Side-chain swaps in a minibinder against an SMI1/KNR4 family protein

The binder covers a largely acidic surface on an SMI1/KNR4 family protein from Microbulbifer. Strands, loops and a helix all contribute to it, with hydrophobic side chains scattered among the glutamates and aspartates. The binder itself is an 84-residue, four-helix miniprotein.

Target sequence: MELEQFIAVIKKDEGRASTEEELAEFEQVLGSSLPGDIREFLKICGGGQIFETPVKYLDQCGAEIIPRRMYNLNTIRCAFENPIDNWAPRELLPIGLDEGGNTLMLSLRPDRFGHIYLLDHECIYYPGSDEVPDEIETIEEAEEYRISYYSPSFGKFIKDTRLVEIT

Starting binder: PSEKFKKQLKELIEEVKELAEEVNEAKKEGKKEKVRELFRPNSMGGKAHKMIKLLKLVAKKIGEKEAEEILDELFDILKSLAKV

This is the structural model for those sequences.
């Protein structure tokens, strides 16, 4: 779907869109620029809950997600600075939620800049837990199963979303 | 490979088989939305995909090539099942 169509399904109940000055200040706090496509989104949308009509995206194996909430800049900063998960992946920026309460993440990592991931809130496995094989020894080794790749960019993520009928 | 790894791999094979049965039944009935629901992150297909990723990391770490091949086949099956 086009950016304007995606914005139209957002309730705008999170606050206001960001100014250029606010974005520049946040980029200085990050020590990194934001990808241009999400930067544009934040300038024209204050975030919010998405209408009950599901919006879905397919990953590499056809797994679909229903984006439920998009953050505004203030929420993104607060979530980044105060992670609920003590081992939140480094340099992944929380940008929203899906219907399952999983976190949409934007990568700031140089080799995956602007990539979109989903952090599964149910995958809170520790080395030594019953859910993780004994051969996994560190949290960093476990990271790859905790996150799922969905898109090379925010712009493509939106382009690939579509409205579907609620059943 | 540890006994835990072997058990989880065996369970994953059975789970993918069960998923295939549900997906194929839904496809025969023309229920495209049911197939899509089976592959959401927290549904049978999404959980199977995450377990494939986890066990493949282990198989690579310990050099268990037979397990890597099985897991690659399971992933190919998931990709085929997810198509509507």
């Amino acid at each position: 779907m086009e950016l304007e169509q995606f914005i139209a399904v957002i309730k705008k109940d999170e606050g206001r869109a960001s100014t250029e000055e606010e974005l520049a200040e946040f980029e200085q706090v990050l020590g990194s620029s934001l990808p241009g496509d999400i930067r544009e989104f934040l300038k024209i949308c204050g975030g919010g809950q998405i209408f009950e009509t599901p919006v879905k995206y397919l990953d590499q194996c056809g797994a679909e997600i229903i984006p439920r909430r998009m953050y505004n800049l203030n929420t993104i900063r607060c979530a980044f600075e105060n992670p609920i998960d003590n081992w939140a992946p480094r340099e992944l920026l929380p940008i929203g939620l899906d219907e399952g309460g999983n976190t949409l993440m934007l990568s700031l990592r140089p080799d995956r800049f602007g990539h979109i991931y989903l952090l599964d809130h149910e995958c809170i496995y520790y080395p030594g837990s019953d859910e993780v094989p004994d051969e996994i020894e560190t949290i960093e080794e476990a990271e790859e199963y905790r996150i799922s790749y969905y898109s090379p960019s925010f712009g493509k993520f939106i382009k690939d979303t579509r409205l579907v009928e609620i059943t | 490979p540890s006994e835990k790894f072997k058990k989880q791999l065996k369970e994953l094979i059975e789970e993918v088989k069960e998923l295939a049965e549900e997906v194929n039944e839904a496809k025969k009935e023309g229920k495209k939305e049911k197939v899509r629901e089976l592959f959401r992150p927290n549904s049978m297909g999404g959980k199977a995909h995450k377990m494939i990723k986890l066990l493949k990391l282990v198989a690579k770490k310990i050099g268990e090539k037979e397990a890597e091949e099985i897991l690659d086949e399971l992933f190919d099956i998931l990709k085929s099942l997810a198509k509507v």

All structures and outcomes here come from computer prediction, not from experiments. Each variant is built from and compared with the parent sequence, meaning the best design up to that point. Swaps are always in the binder.

1. E33A/L54M leaves predicted binding about where it was. In helix 2, A33 removes a negative charge beside target E64 and just grazes T167. In helix 3, M54 keeps the leucine's contacts with target P133 and Y145 and adds V132. Binder F39 loses its backbone hydrogen bond to E64, so small gains and losses may cancel. The parent sequence stays.

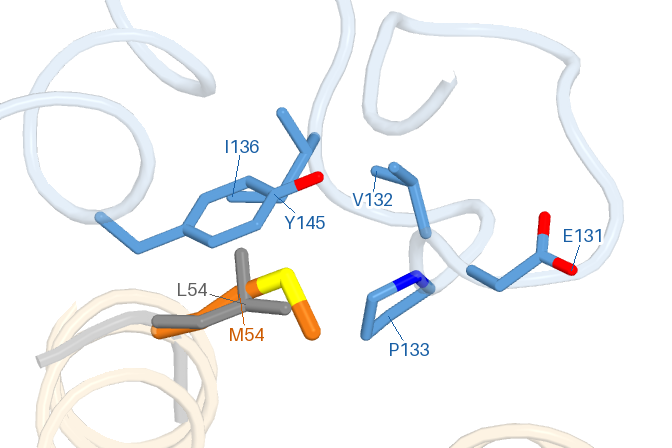
L54M beside target V132, P133 and Y145, with the old side chain gray, the new one orange and target residues blue. Throughout, dashed lines are the polar contacts of just the one model drawn; some don't hold up in repeat predictions, and the text doesn't count them.

2. E33L/A82L is neither a better nor a poorer predicted binder, and is not kept. L33 brushes target K56, I166 and T167, while L82 in helix 4 sits more closely against target G62 than alanine does. The F39 backbone bond again disappears. Removing the charge near target E64 brings no net benefit in either variant.

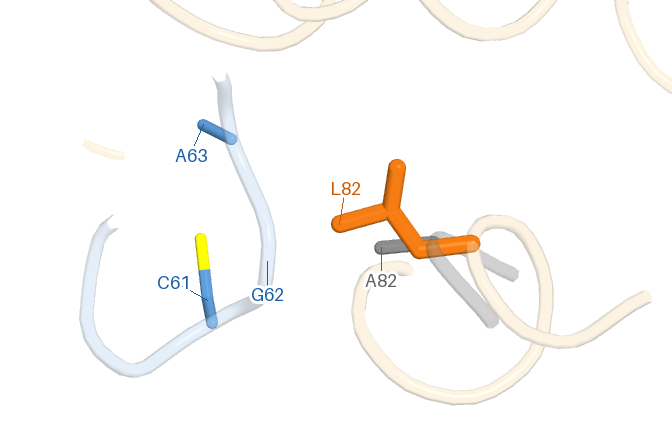
A82L next to target C61, G62 and A63.

3. K50Y/L57R gives a far poorer predicted binder and is dropped. In the parent sequence, helix 3 residue K50 forms a salt bridge with target D120, and L57 lightly touches target I136, E141, E144 and Y145. The variant cannot be placed reliably, so its contacts are unknown. Losing the salt bridge is a plausible cause, but the long, charged arginine could also be responsible.

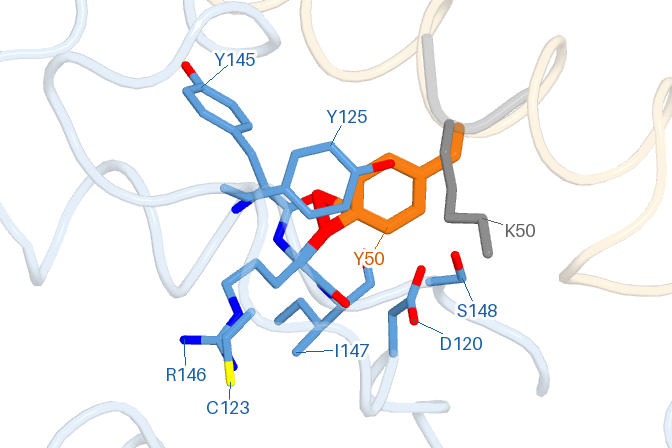
K50Y among target D120, C123, Y145, I147 and S148.

4. F39Y/K79D comes out level with the parent sequence, which is retained. In helix 2, position 39 trades its backbone bond to target E64 for glancing contact along C61 to E64. In helix 4, D79 only skims target Q60 and C61, whereas the lysine rests against C61. The original contacts therefore seem to contribute little.

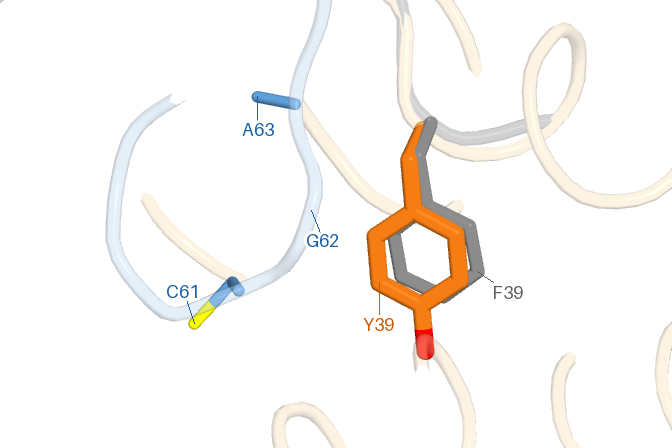
F39Y alongside target C61, G62 and A63.

5. K53F/E73D is a poorer predicted binder and is set aside. K53 in helix 3 donates hydrogen bonds to the target backbone at E144 and I147, which a phenylalanine side chain cannot do. Binder E73, in helix 4, has no stable target contact. That points toward position 53, where a rigid ring may fit badly, but the swaps are not separated and the modelled complex is too uncertain to inspect.

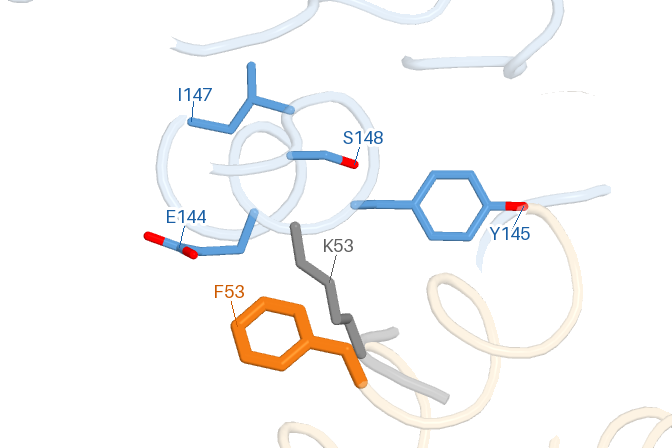
K53F near target E144, Y145, I147 and S148.

6. With R40K/L55R/L57M, the design becomes a much poorer predicted binder, and the swaps are discarded. R40, in the loop after helix 2, normally lies against target E64 and I66 and pairs with E99. Lysine keeps the charge but lacks arginine's broad, flat head. The other swaps alter helix 3 leucines near target P133 and Y145. No dependable binding position emerges, and any of the three could be at fault.

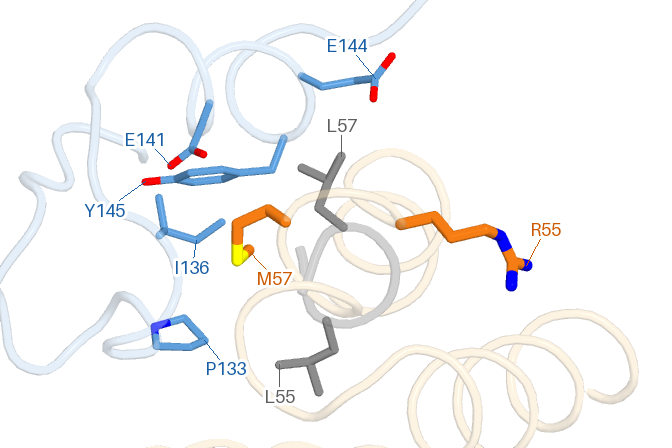
L57M and L55R laid onto the earlier design's pose, with target P133, I136, E141, E144 and Y145.

7. K53I makes a better predicted binder and becomes the parent sequence. Isoleucine gives up the lysine's hydrogen bonds to the target backbone and instead nestles against target E144 and Y145. The binder's F39 backbone bond goes too. So the lysine's bonds are dispensable, and their loss alone is unlikely to explain variant 5. A compact, branched hydrophobe may simply fit here better than a ring.

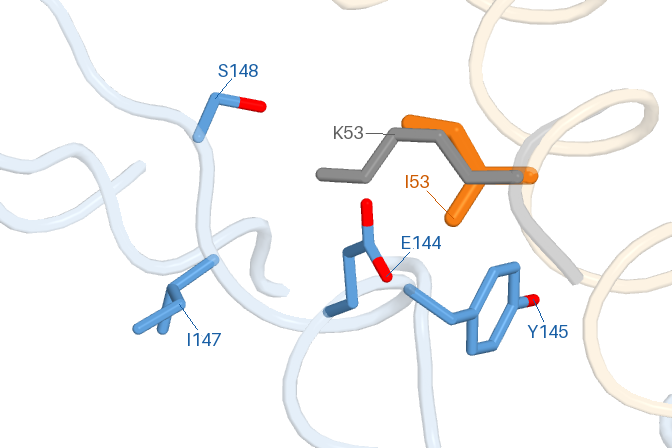
K53I near target E144, Y145, I147 and S148.

8. E33D/M51K/E69K is a better predicted binder, and all three swaps carry forward. Shortening residue 33 withdraws its charge from target E64, while positions 51 and 69, in helices 3 and 4, have no lasting target contact before or after. Elsewhere, binder N42 gains a hydrogen bond to target E122. Extra positive charge may suit this acidic surface, but the contacts do not show which swap helps.

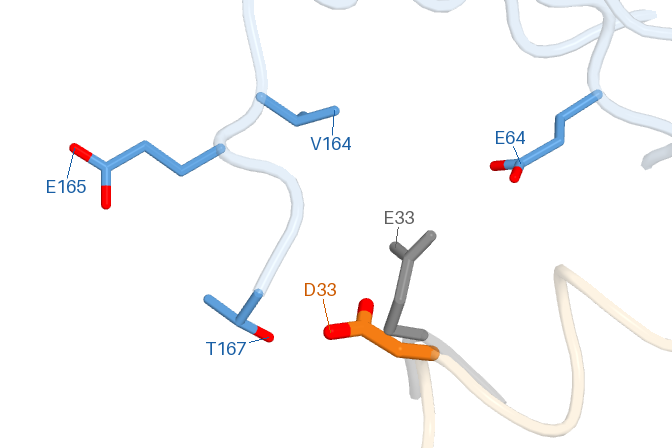
E33D with target E64, V164, E165 and T167.

9. P1L/R40E/N42D yields a far poorer predicted binder and is rejected. Position 1 only grazes target E135 either way, but the loop after helix 2 changes sharply. R40, now salt-bridged to target E64 and E99, becomes a negative charge beside E64. N42 hydrogen-bonds to target N102, D120 and E122, whereas D42 finds no steady partner, and binder P41 leaves target L118. Charge repulsion probably loosens the loop.

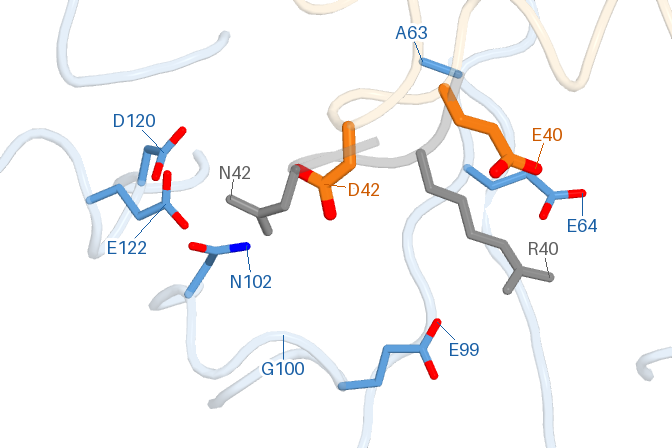
R40E and N42D facing target E64, E99, N102, D120 and E122.

10. K61T alone produces a much poorer predicted binder, so lysine stays. From helix 3, K61 forms salt bridges with target E137 and E141 and a hydrogen bond to the backbone of E135. Threonine is neutral and presumably too short to reach them, and the variant has no trustworthy placement. As a single swap, this is direct evidence that the position matters to the prediction.

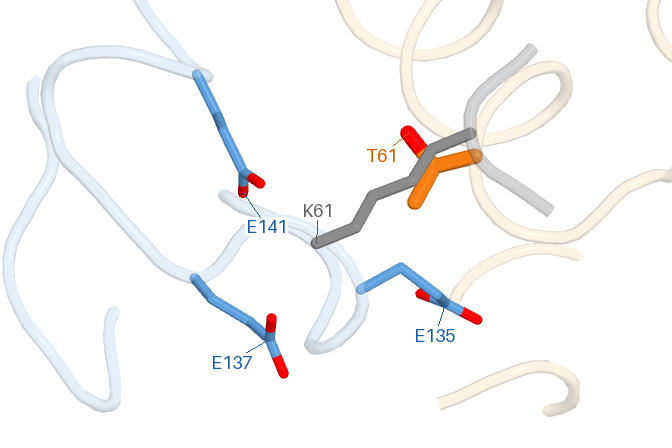
K61T laid onto the earlier design's pose, with target E135, E137 and E141.

11. K50E/L78Q is also a far poorer predicted binder and goes no further. In the current parent sequence, K50 lies along target C123 and Y145 and hydrogen-bonds to S148 and the backbone of Y145 and I147. Glutamate cannot donate such bonds and would bring negative charge near target D120. L78 in helix 4 makes no regular target contact, so K50E is the likelier culprit, although the variant's own contacts are unresolved.

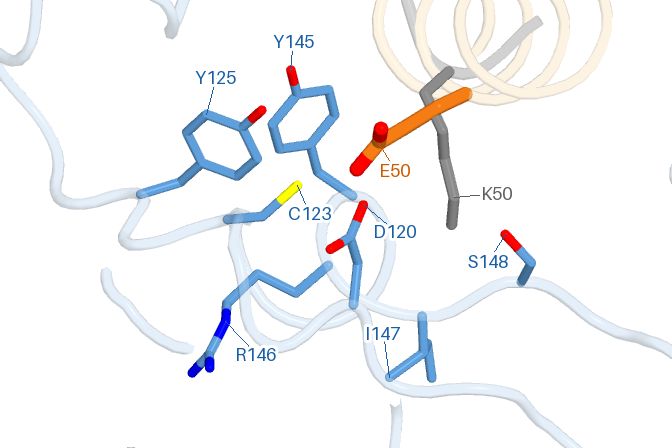
K50E among target D120, C123, Y145, I147 and S148.

12. F39Y/I53H/L78T turns out a much poorer predicted binder, leaving the parent sequence in place. Y39 restores the backbone bond to target E64, but H53 loses the isoleucine's contact with target E144, and T78 stays off the interface. Despite some new contacts elsewhere, binder R40 releases target E64 and K50 no longer lies against Y145. Since F39Y is tolerated in variant 4, suspicion falls on the histidine, or on threonine weakening helix 4.

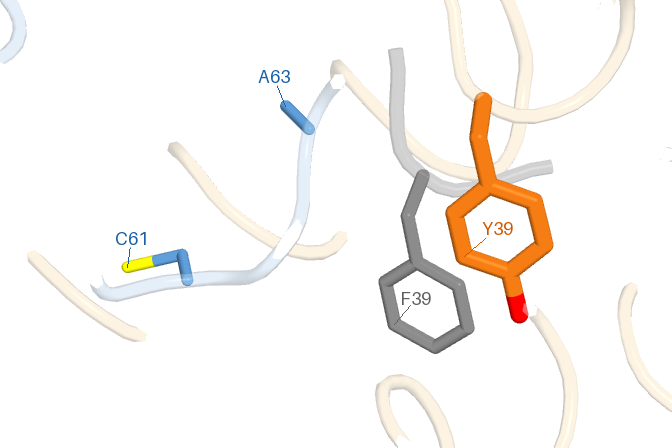
F39Y beside target C61 and A63.

13. Q8H/N42D/L57I is a far poorer predicted binder and is not adopted. In helix 1, H8 moves a hydrogen bond from the target backbone at E131 to D130, while I57 shifts from target E144 to I136. D42 replaces the asparagine's hydrogen bonds with a negative charge close to target D120 and E122. That looks the most damaging change and agrees with variant 9, though N42D is not isolated in either.

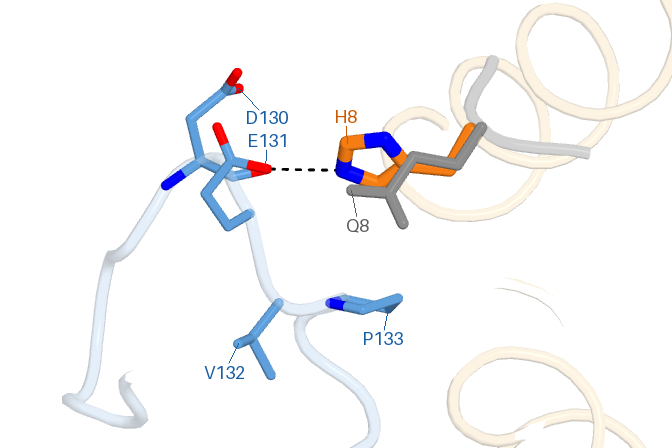
Q8H against target D130, E131, V132 and P133.

14. K4T/K50A/L54I results in a much poorer predicted binder and is abandoned. K4 in helix 1 normally pairs with target D134 and hydrogen-bonds to the backbone of S129 and V132. Alanine cannot replace the side-chain bonds of K50, and I54 reshapes a residue that covers target V132, P133 and Y145. The complex is too uncertain to assign blame, though losing two well-connected lysines is a likely cause.

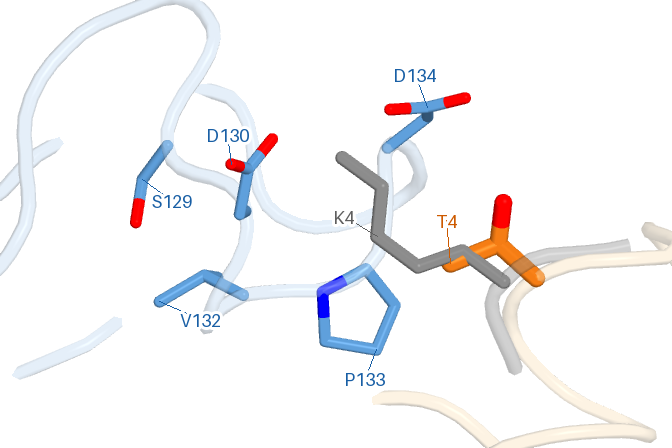
K4T laid onto the earlier design's pose, with target S129, D130, V132, P133 and D134.

15. N24E/E29K gives a better predicted binder, and both swaps are kept. Neither helix 1 position has a persistent target contact before or after, so the contacts do not explain the gain. An effect on helix stability or overall charge is possible.

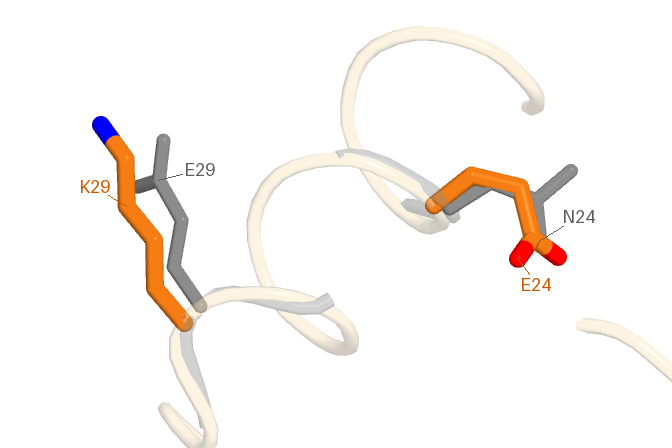
N24E and E29K, with no target residue close enough to be drawn.

The best design overall is variant 15, which carries N24E/E29K/E33D/M51K/K53I/E69K. It is a far better predicted binder than the starting design, with a confidently modelled interface.

Final binder: PSEKFKKQLKELIEEVKELAEEVEEAKKKGKKDKVRELFRPNSMGGKAHKKIILLKLVAKKIGEKEAEKILDELFDILKSLAKV

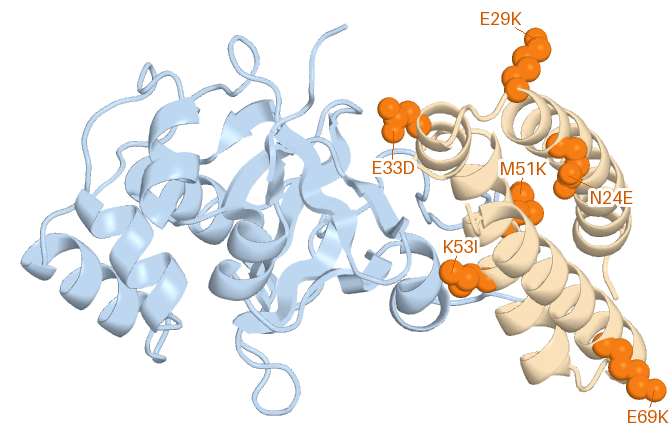
The whole final complex, with the target pale blue, the binder pale orange and side chains that differ from the start as orange spheres.

For this target, the predictions favor long, positive side chains and hydrogen-bond donors around a modest hydrophobic patch. Binder K61, reaching target E137 and E141, has the clearest support. Combined swaps also point to K50 near target S148, R40 between target E64 and E99, and a neutral N42 beside target D120 and E122, with weaker evidence for K4 at target D134.

On helix 3, the predictions prefer isoleucine at 53, while binder L54, L57 and V58 supply aliphatic contact with target P133, I136, E144 and Y145. Positions 33, 39, 79 and 82 appear tolerant, and swaps outside the interface that add net positive charge accompany predicted gains. The changes to avoid are shortening K61 to threonine and, judging from combined swaps, replacing K50, putting acids at 40 or 42, or placing a ring at 53.